Interviewer: A lone tryptophan sits in a loop of the binding site on our target, the TrpR-like protein YerC/YecD from Candidatus Curtissbacteria.

The target sequence is: MPQVSRRKLPREIEEKIKASFYEAISVVKGDKESELFLRDLLTPTERVMIPKRLAIAILLSKGWTNSMICSRLNVTNSTVASVVRTFEASEGFKTVIDKLQKNEAWRSLWQDIESLLYRFSLPGRVFIEEGAIKHKLGLKKKTLA

The starting minibinder, 94 residues long, is: HHHEEEELRELRRLKREFERRKRRFEREVRRVREEGKRTGSLRAQYAAKNAFRKIKLLLKFMEKADVAEEAREVLETLNLVRENFMETVREIRQ

A model of the two together, with the target as the first chain:
Amino acid sequence: MPQVSRRKLPREIEEKIKASFYEAISVVKGDKESELFLRDLLTPTERVMIPKRLAIAILLSKGWTNSMICSRLNVTNSTVASVVRTFEASEGFKTVIDKLQKNEAWRSLWQDIESLLYRFSLPGRVFIEEGAIKHKLGLKKKTLA
Amino acid sequence: HHHEEEELRELRRLKREFERRKRRFEREVRRVREEGKRTGSLRAQYAAKNAFRKIKLLLKFMEKADVAEEAREVLETLNLVRENFMETVREIRQ
């Protein structure tokens, strides 16, 4: 079966389209606008996988191993390896993660996510994350923050 | 009375053991942090940062431990945190 030939855009046009996209991202404000924009922009598959790619990067920054990420996010080793390669020299992930960690609402949401990801214990790992440590040890000492 | 004294002695022993293991683990974490800076590994730098935060948190729990059972749980949690850290380091070094 012959493939339908597609014309490639000139490099200059491709770069301007990318620049327009980056600007569109930069003007979106807050979680509601982000939801509406990304819901319209992304395909159903992209709505699942793009957030997971960011989640992988966040878990890497929290010291998770590749195998833990694969099993808990139901992603392939190939997907995790791809994000790991990007993460090692990353300026983009580092910048965004550092900003998110200063945001209390995001930290609270992410602590809930971690709790759900650890819902069924693995031996020796249930209490290794900061939130899990506080939860287990804090139940015995309610005066710790 | 004698039972209570043995419990307090064990609590102090566990707190001293925690300090010894904490200092050893901190040295390991510092070595990984410096290796990560030298090689440009962001993953290693985050792993070290996260390990230091967990150590600080565990120290707070150990300082507030009132009975040997509480101190043993904190000490075991430190061991688990170290084991996870070392597993992550092994993956980075591959």

How do they meet?

Designer: The binder's second and third helices face the target's Trp64 loop and its stretch from Ile128 to Lys141. All structures and binding effects here are computed, with no binder made or tested. Each step mutates the working design, the best binder so far.

Interviewer: What does L80E do in the third helix?

Designer: It is predicted to strengthen binding. The leucine only grazes the target's Ile128, whereas glutamate forms a salt bridge with its Lys136, which also gains a hydrogen bond from binder Thr77. An underused hydrophobic position seems better spent on a complementary charge. The mutation is kept.

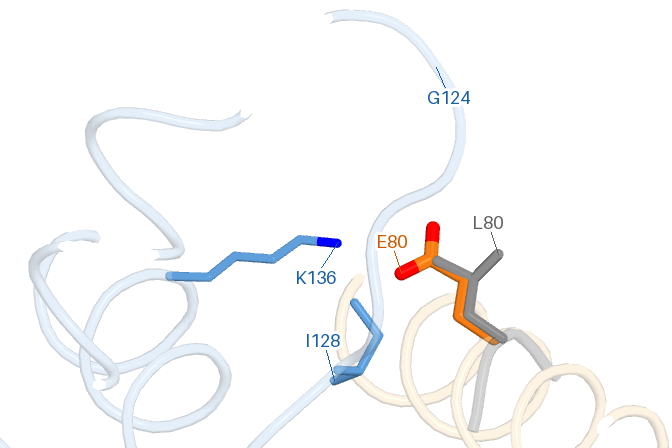
L80E, with the old side chain gray, the new one orange, and target Gly124, Ile128 and Lys136 blue. Dashes in these pictures mark polar contacts in a single prediction; the discussion ignores those that don't recur across predictions.

Interviewer: And L42D/Y46N/F61Y, in the second helix?

Designer: Predicted binding is stronger, and all three carry forward. Position 42 lets go of target Phe87 and Lys94, position 46 keeps only Ser61, and the new Tyr61 still lies against Ile133 and Leu137. Meanwhile, binder Arg43 gains a salt bridge to target Glu88, and both it and binder Ala47 settle against Gly63. A smaller residue at 46 may allow that fit, though this step cannot apportion credit.

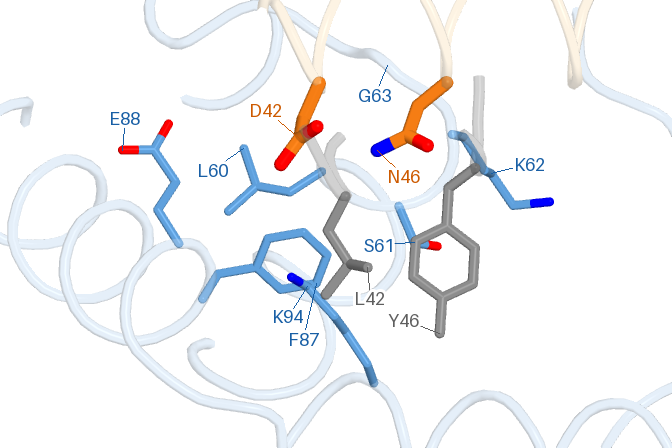
Y46N and L42D, with target Ser61, Gly63, Phe87, Glu88 and Lys94.

Interviewer: What about E28L, in the first helix?

Designer: It is expected to help, and it joins the working design. Neither residue holds a contact with the target, so direct interactions don't explain the gain. Elsewhere, binder Arg43 recovers a hydrogen bond to the target's Trp64 backbone, while binder Leu58 and Tyr61 reach Ile133 and Lys134, respectively. Leucine might subtly adjust how the helices pack together.

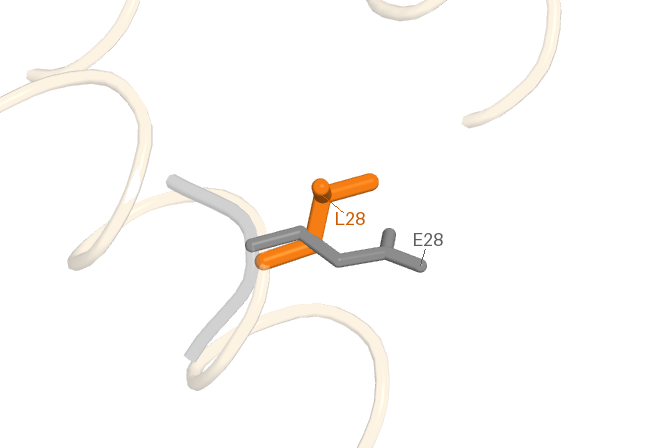
E28L, with no target residue near enough to be drawn.

Interviewer: How does N50K/T77Y/N84D fare?

Designer: Predicted binding is far weaker, so it is set aside. The variant cannot be placed reliably on the target. In the working design, Asn50 hydrogen-bonds to target Glu129, Thr77 does so to Lys136, and Asn84 rests on Ile128. Lost hydrogen bonds, a bulky ring or new charges could each be responsible.

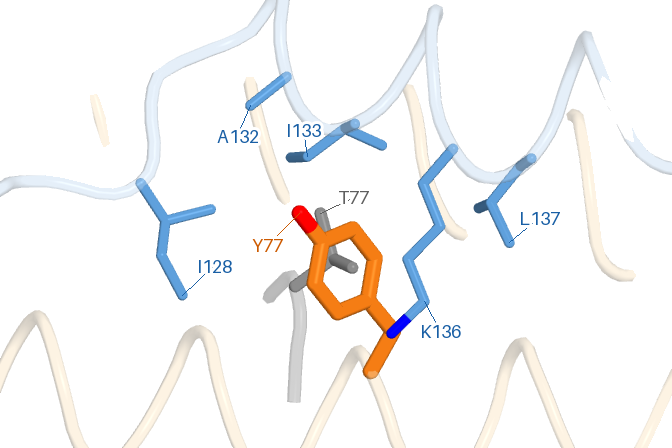
T77Y, with target Ile128, Ile133, Lys136 and Leu137.

Interviewer: What happens with N46L/R53S/Y61I, in the second helix?

Designer: Predicted binding is about the same, and the working design stays. Leucine keeps the contact with target Ser61, serine gives up the salt bridge to Glu130, and isoleucine retains Leu137 while trading Ile133 and Lys134 for Leu139. These positions appear to have some latitude, although gains and losses could be cancelling.

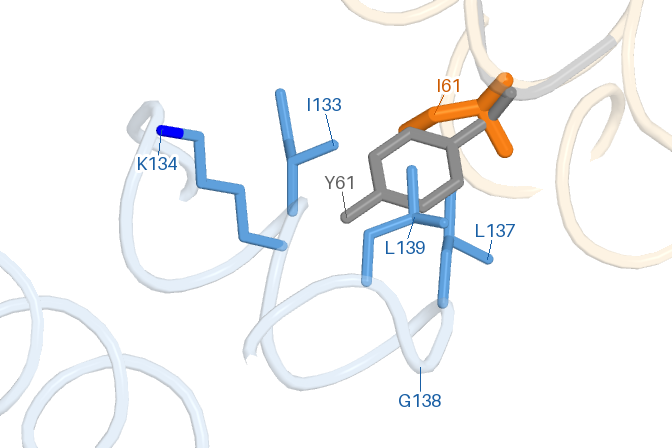
Y61I, with target Ile133, Lys134, Leu137 and Leu139.

Interviewer: And K54S, in the same helix?

Designer: It is predicted to weaken binding greatly and is dropped. The binder's lysine hydrogen-bonds to the backbone of target Ile128, pairs with Glu129 and lies along Ile133. With serine, no dependable complex emerges. It is probably too short to span those partners, and it has no charge to offer the glutamate.

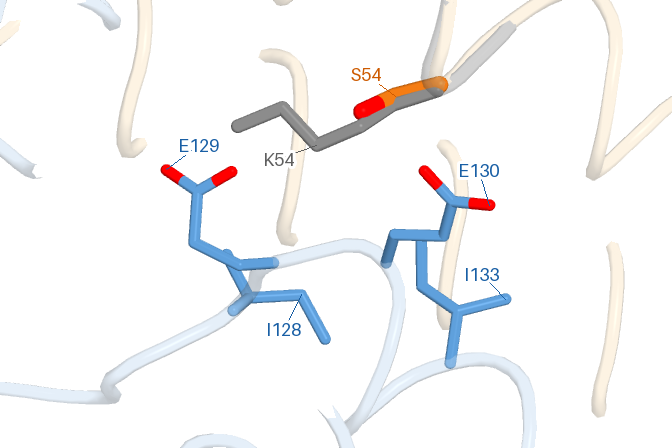
K54S overlaid on the earlier design's pose, with target Ile128, Glu129, Glu130 and Ile133.

Interviewer: What about R43Y, near that helix's start?

Designer: It is expected to hurt badly, so arginine stays. Binder Arg43 touches target Gly63, donates a hydrogen bond to the Trp64 backbone and pairs with Glu88. The tyrosine variant's placement is uncertain, but a rigid, neutral ring seems a poor substitute for a flexible, positive side chain here.

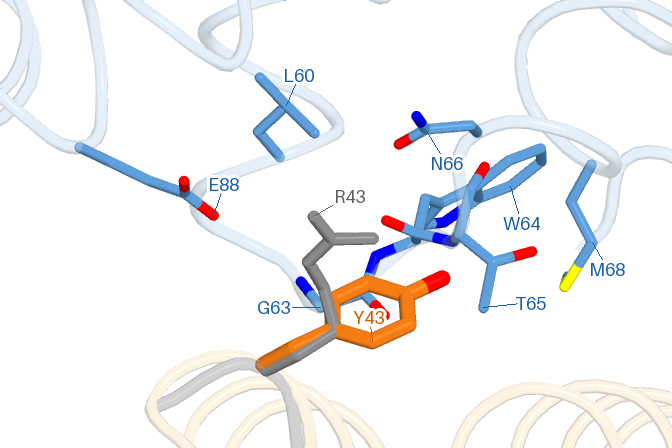
R43Y overlaid on the earlier design's pose, with target Gly63, Trp64 and Glu88.

Interviewer: How about R43L/A47D/N50E?

Designer: Predicted binding is much weaker, with no trustworthy bound arrangement, and none is kept. Leucine cannot make the arginine's polar bonds. Aspartate puts a charge where binder Ala47 fits against target Gly63, and glutamate at 50 may repel target Glu129, the asparagine's partner. Their separate effects are unresolved.

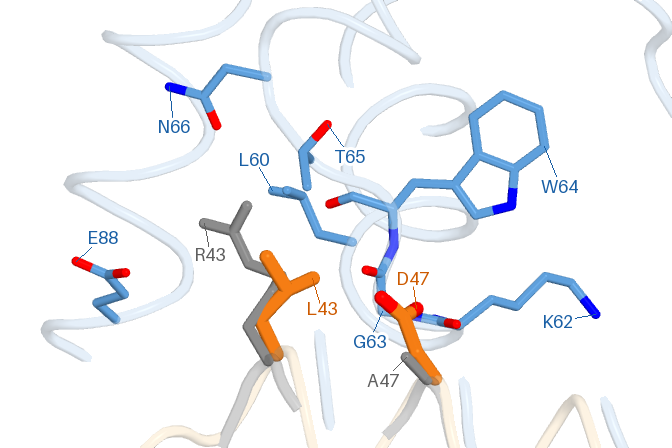
R43L and A47D overlaid on the earlier design's pose, with target Lys62, Gly63, Trp64 and Glu88.

Interviewer: And R43Y/T88V/I92E?

Designer: This combination is predicted to weaken binding sharply and is discarded. Binder Thr88 and Ile92, in the third helix, only skim the target around Thr65. The variant has no reliable placement, as with R43Y alone, so losing the arginine could suffice. We learn little about the other two mutations.

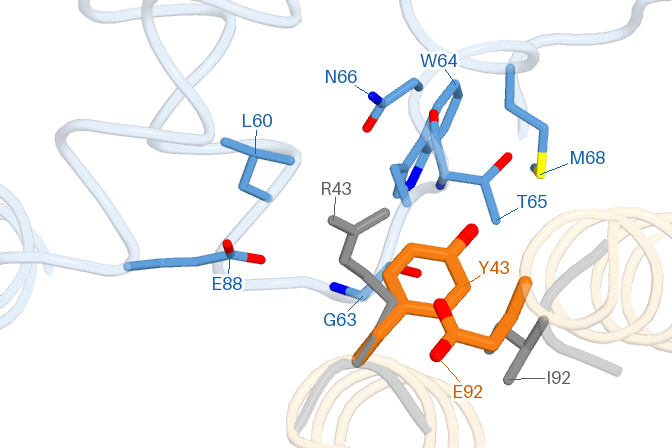
R43Y and I92E overlaid on the earlier design's pose, with target Trp64, Thr65, Met68 and Glu88.

Interviewer: What does L57H do in the second helix?

Designer: It is expected to hurt severely, and leucine remains. Binder Leu57 nestles among target Glu130, Ile133 and Lys134. Even charged residues have nonpolar stems that a leucine can lean on. Histidine's flat, polar ring probably suits that surface poorly, though the variant's pose is too uncertain to show it.

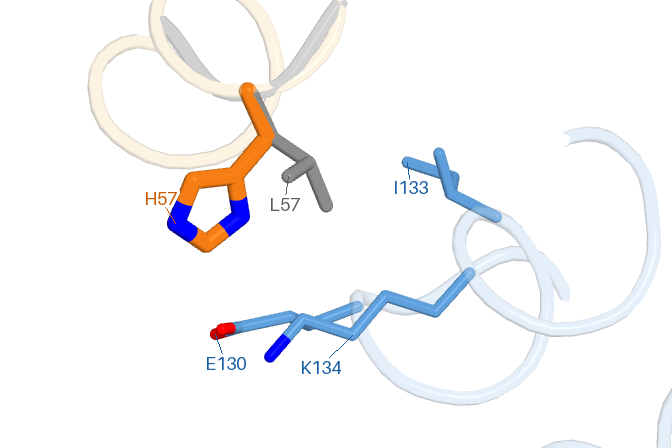
L57H overlaid on the earlier design's pose, with target Glu130, Ile133 and Lys134.

Interviewer: And E91Q, near the end of the third helix?

Designer: Predicted binding is far weaker, so glutamate stays. Binder Glu91 sits against target Thr65 and hydrogen-bonds to it, while the glutamine variant finds no convincing pose. The charge may matter, but glutamine is similar in size and can also hydrogen-bond, so the contacts don't explain so large a loss.

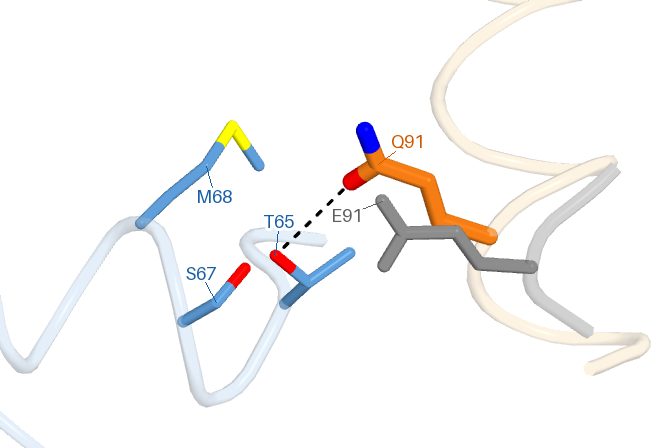
E91Q, with target Thr65, Ser67 and Met68.

Interviewer: What comes of N46S/L57Q/E91N?

Designer: It is predicted to weaken binding greatly and is not adopted. The original residues meet the target at Ser61, the Ile133 patch and Thr65, respectively, and their replacements cannot be located with confidence. A polar residue at 57 and a neutral one at 91 echo the single mutations, so either could contribute.

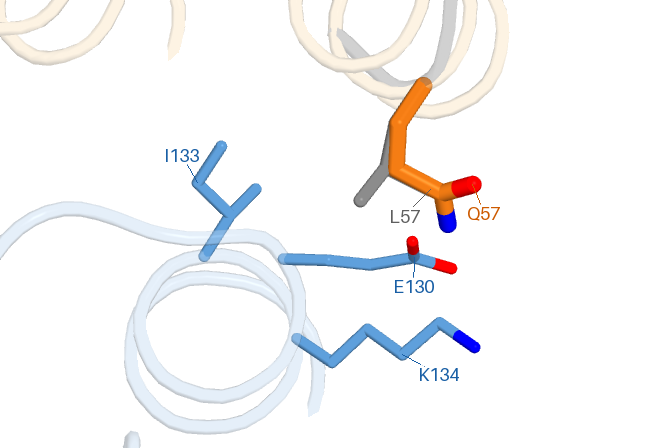
L57Q overlaid on the earlier design's pose, with target Glu130, Ile133 and Lys134.

Interviewer: How does T77L fare in the third helix?

Designer: Much weaker binding is predicted, and threonine is retained. Leucine touches target Lys136 and Leu137 but loses the hydrogen bond to Lys136. Although binder Glu91 gains a salt bridge to target Arg125, the binder's Arg43, Ala47 and Tyr61 lose their respective contacts with Trp64, Gly63 and Lys134. The extra bulk may shift the whole binder.

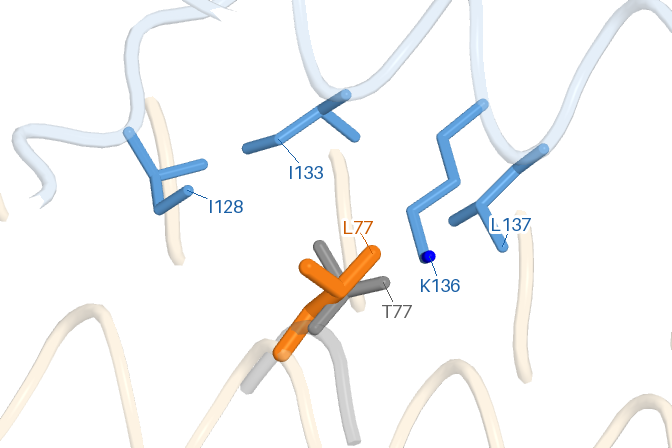
T77L, with target Ile128, Ile133, Lys136 and Leu137.

Interviewer: What about N46F/A47G/E91I?

Designer: It is expected to hurt a great deal, so the working design stands. Phenylalanine reaches target Phe87 and Lys94, but glycine loses Gly63, and isoleucine touches Thr65 without the hydrogen bond. Binder Asp42 gains a salt bridge to target Lys94, while Arg43 loses its own to Glu88. No mutation can be blamed individually.

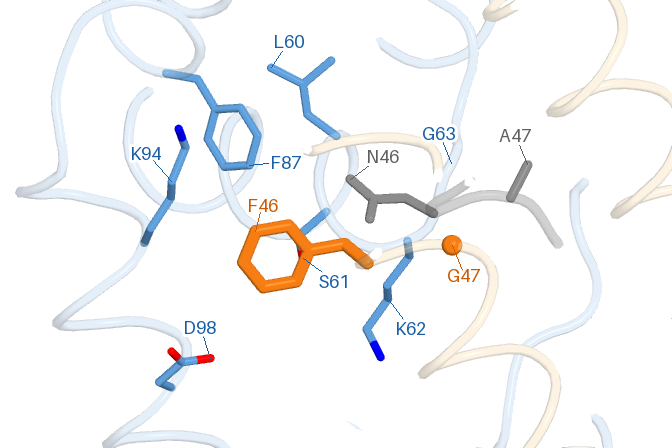
N46F and A47G, with target Ser61, Gly63, Phe87 and Lys94.

Interviewer: And N46Y, which restores the starting residue?

Designer: Predicted binding is weaker, and asparagine stays. Tyrosine keeps target Ser61 and adds Phe87, yet binder Arg43 and Ala47 come off Gly63, and the salt bridge to Glu88 disappears. This suggests that Y46N contributed to the earlier gain, perhaps because an aromatic ring props the helix away from the loop.

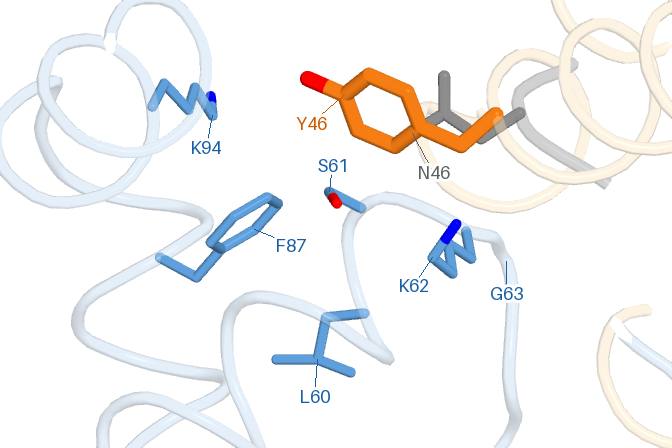
N46Y, with target Ser61, Gly63 and Phe87.

Interviewer: What does N84Q do in the third helix?

Designer: Predicted binding is essentially unchanged, so it is not carried forward. Asparagine simply rests on target Ile128. The longer glutamine also touches Met68 and hydrogen-bonds to Glu129 and the Ile128 backbone. The cost of ordering that side chain and stripping away its water may offset the added bonds.

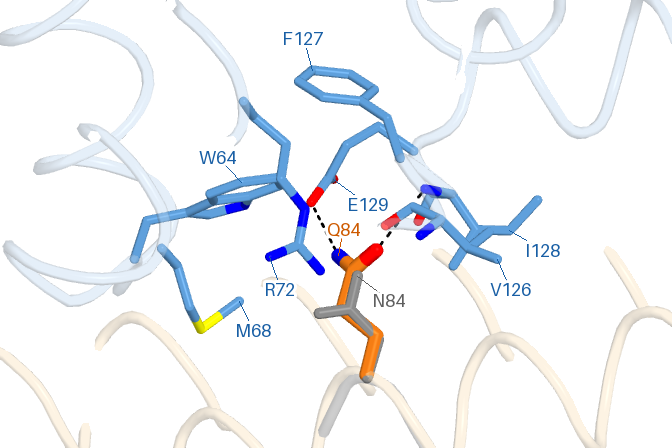
N84Q, with target Met68, Ile128 and Glu129.

Interviewer: Which design is best overall?

Designer: The one carrying E28L/L42D/Y46N/F61Y/L80E, with a confidently modelled interface and far stronger predicted binding than the start.

Its sequence is: HHHEEEELRELRRLKREFERRKRRFERLVRRVREEGKRTGSDRAQNAAKNAFRKIKLLLKYMEKADVAEEAREVLETLNEVRENFMETVREIRQ

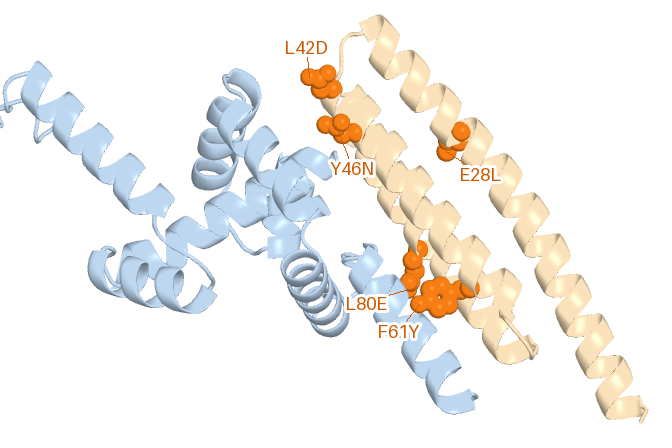
The whole final complex, with the target pale blue, the binder pale orange and side chains that differ from the start as orange spheres.

Interviewer: What does this target want from a binder?

Designer: On the binder's second helix, the predictions favor arginine at 43 for the target's Trp64 backbone and Glu88, lysine at 54 for its Ile128 backbone and Glu129, and leucine at 57 against its Ile133. On the third, they favor a small, polar threonine at 77 and glutamate at 80 for target Lys136, plus glutamate at 91 for Thr65. Leucine at 28 seems to help indirectly.

Binder position 84 accepts either asparagine or glutamine. Positions 53 and 61 look adaptable, and Ala47 and Asn50 seem worth keeping, though that evidence comes only from combined mutations. The predictions argue against aromatic rings at 46, polar residues at 57, bulk at 77 and removing the charged side chains at 43, 54 or 91.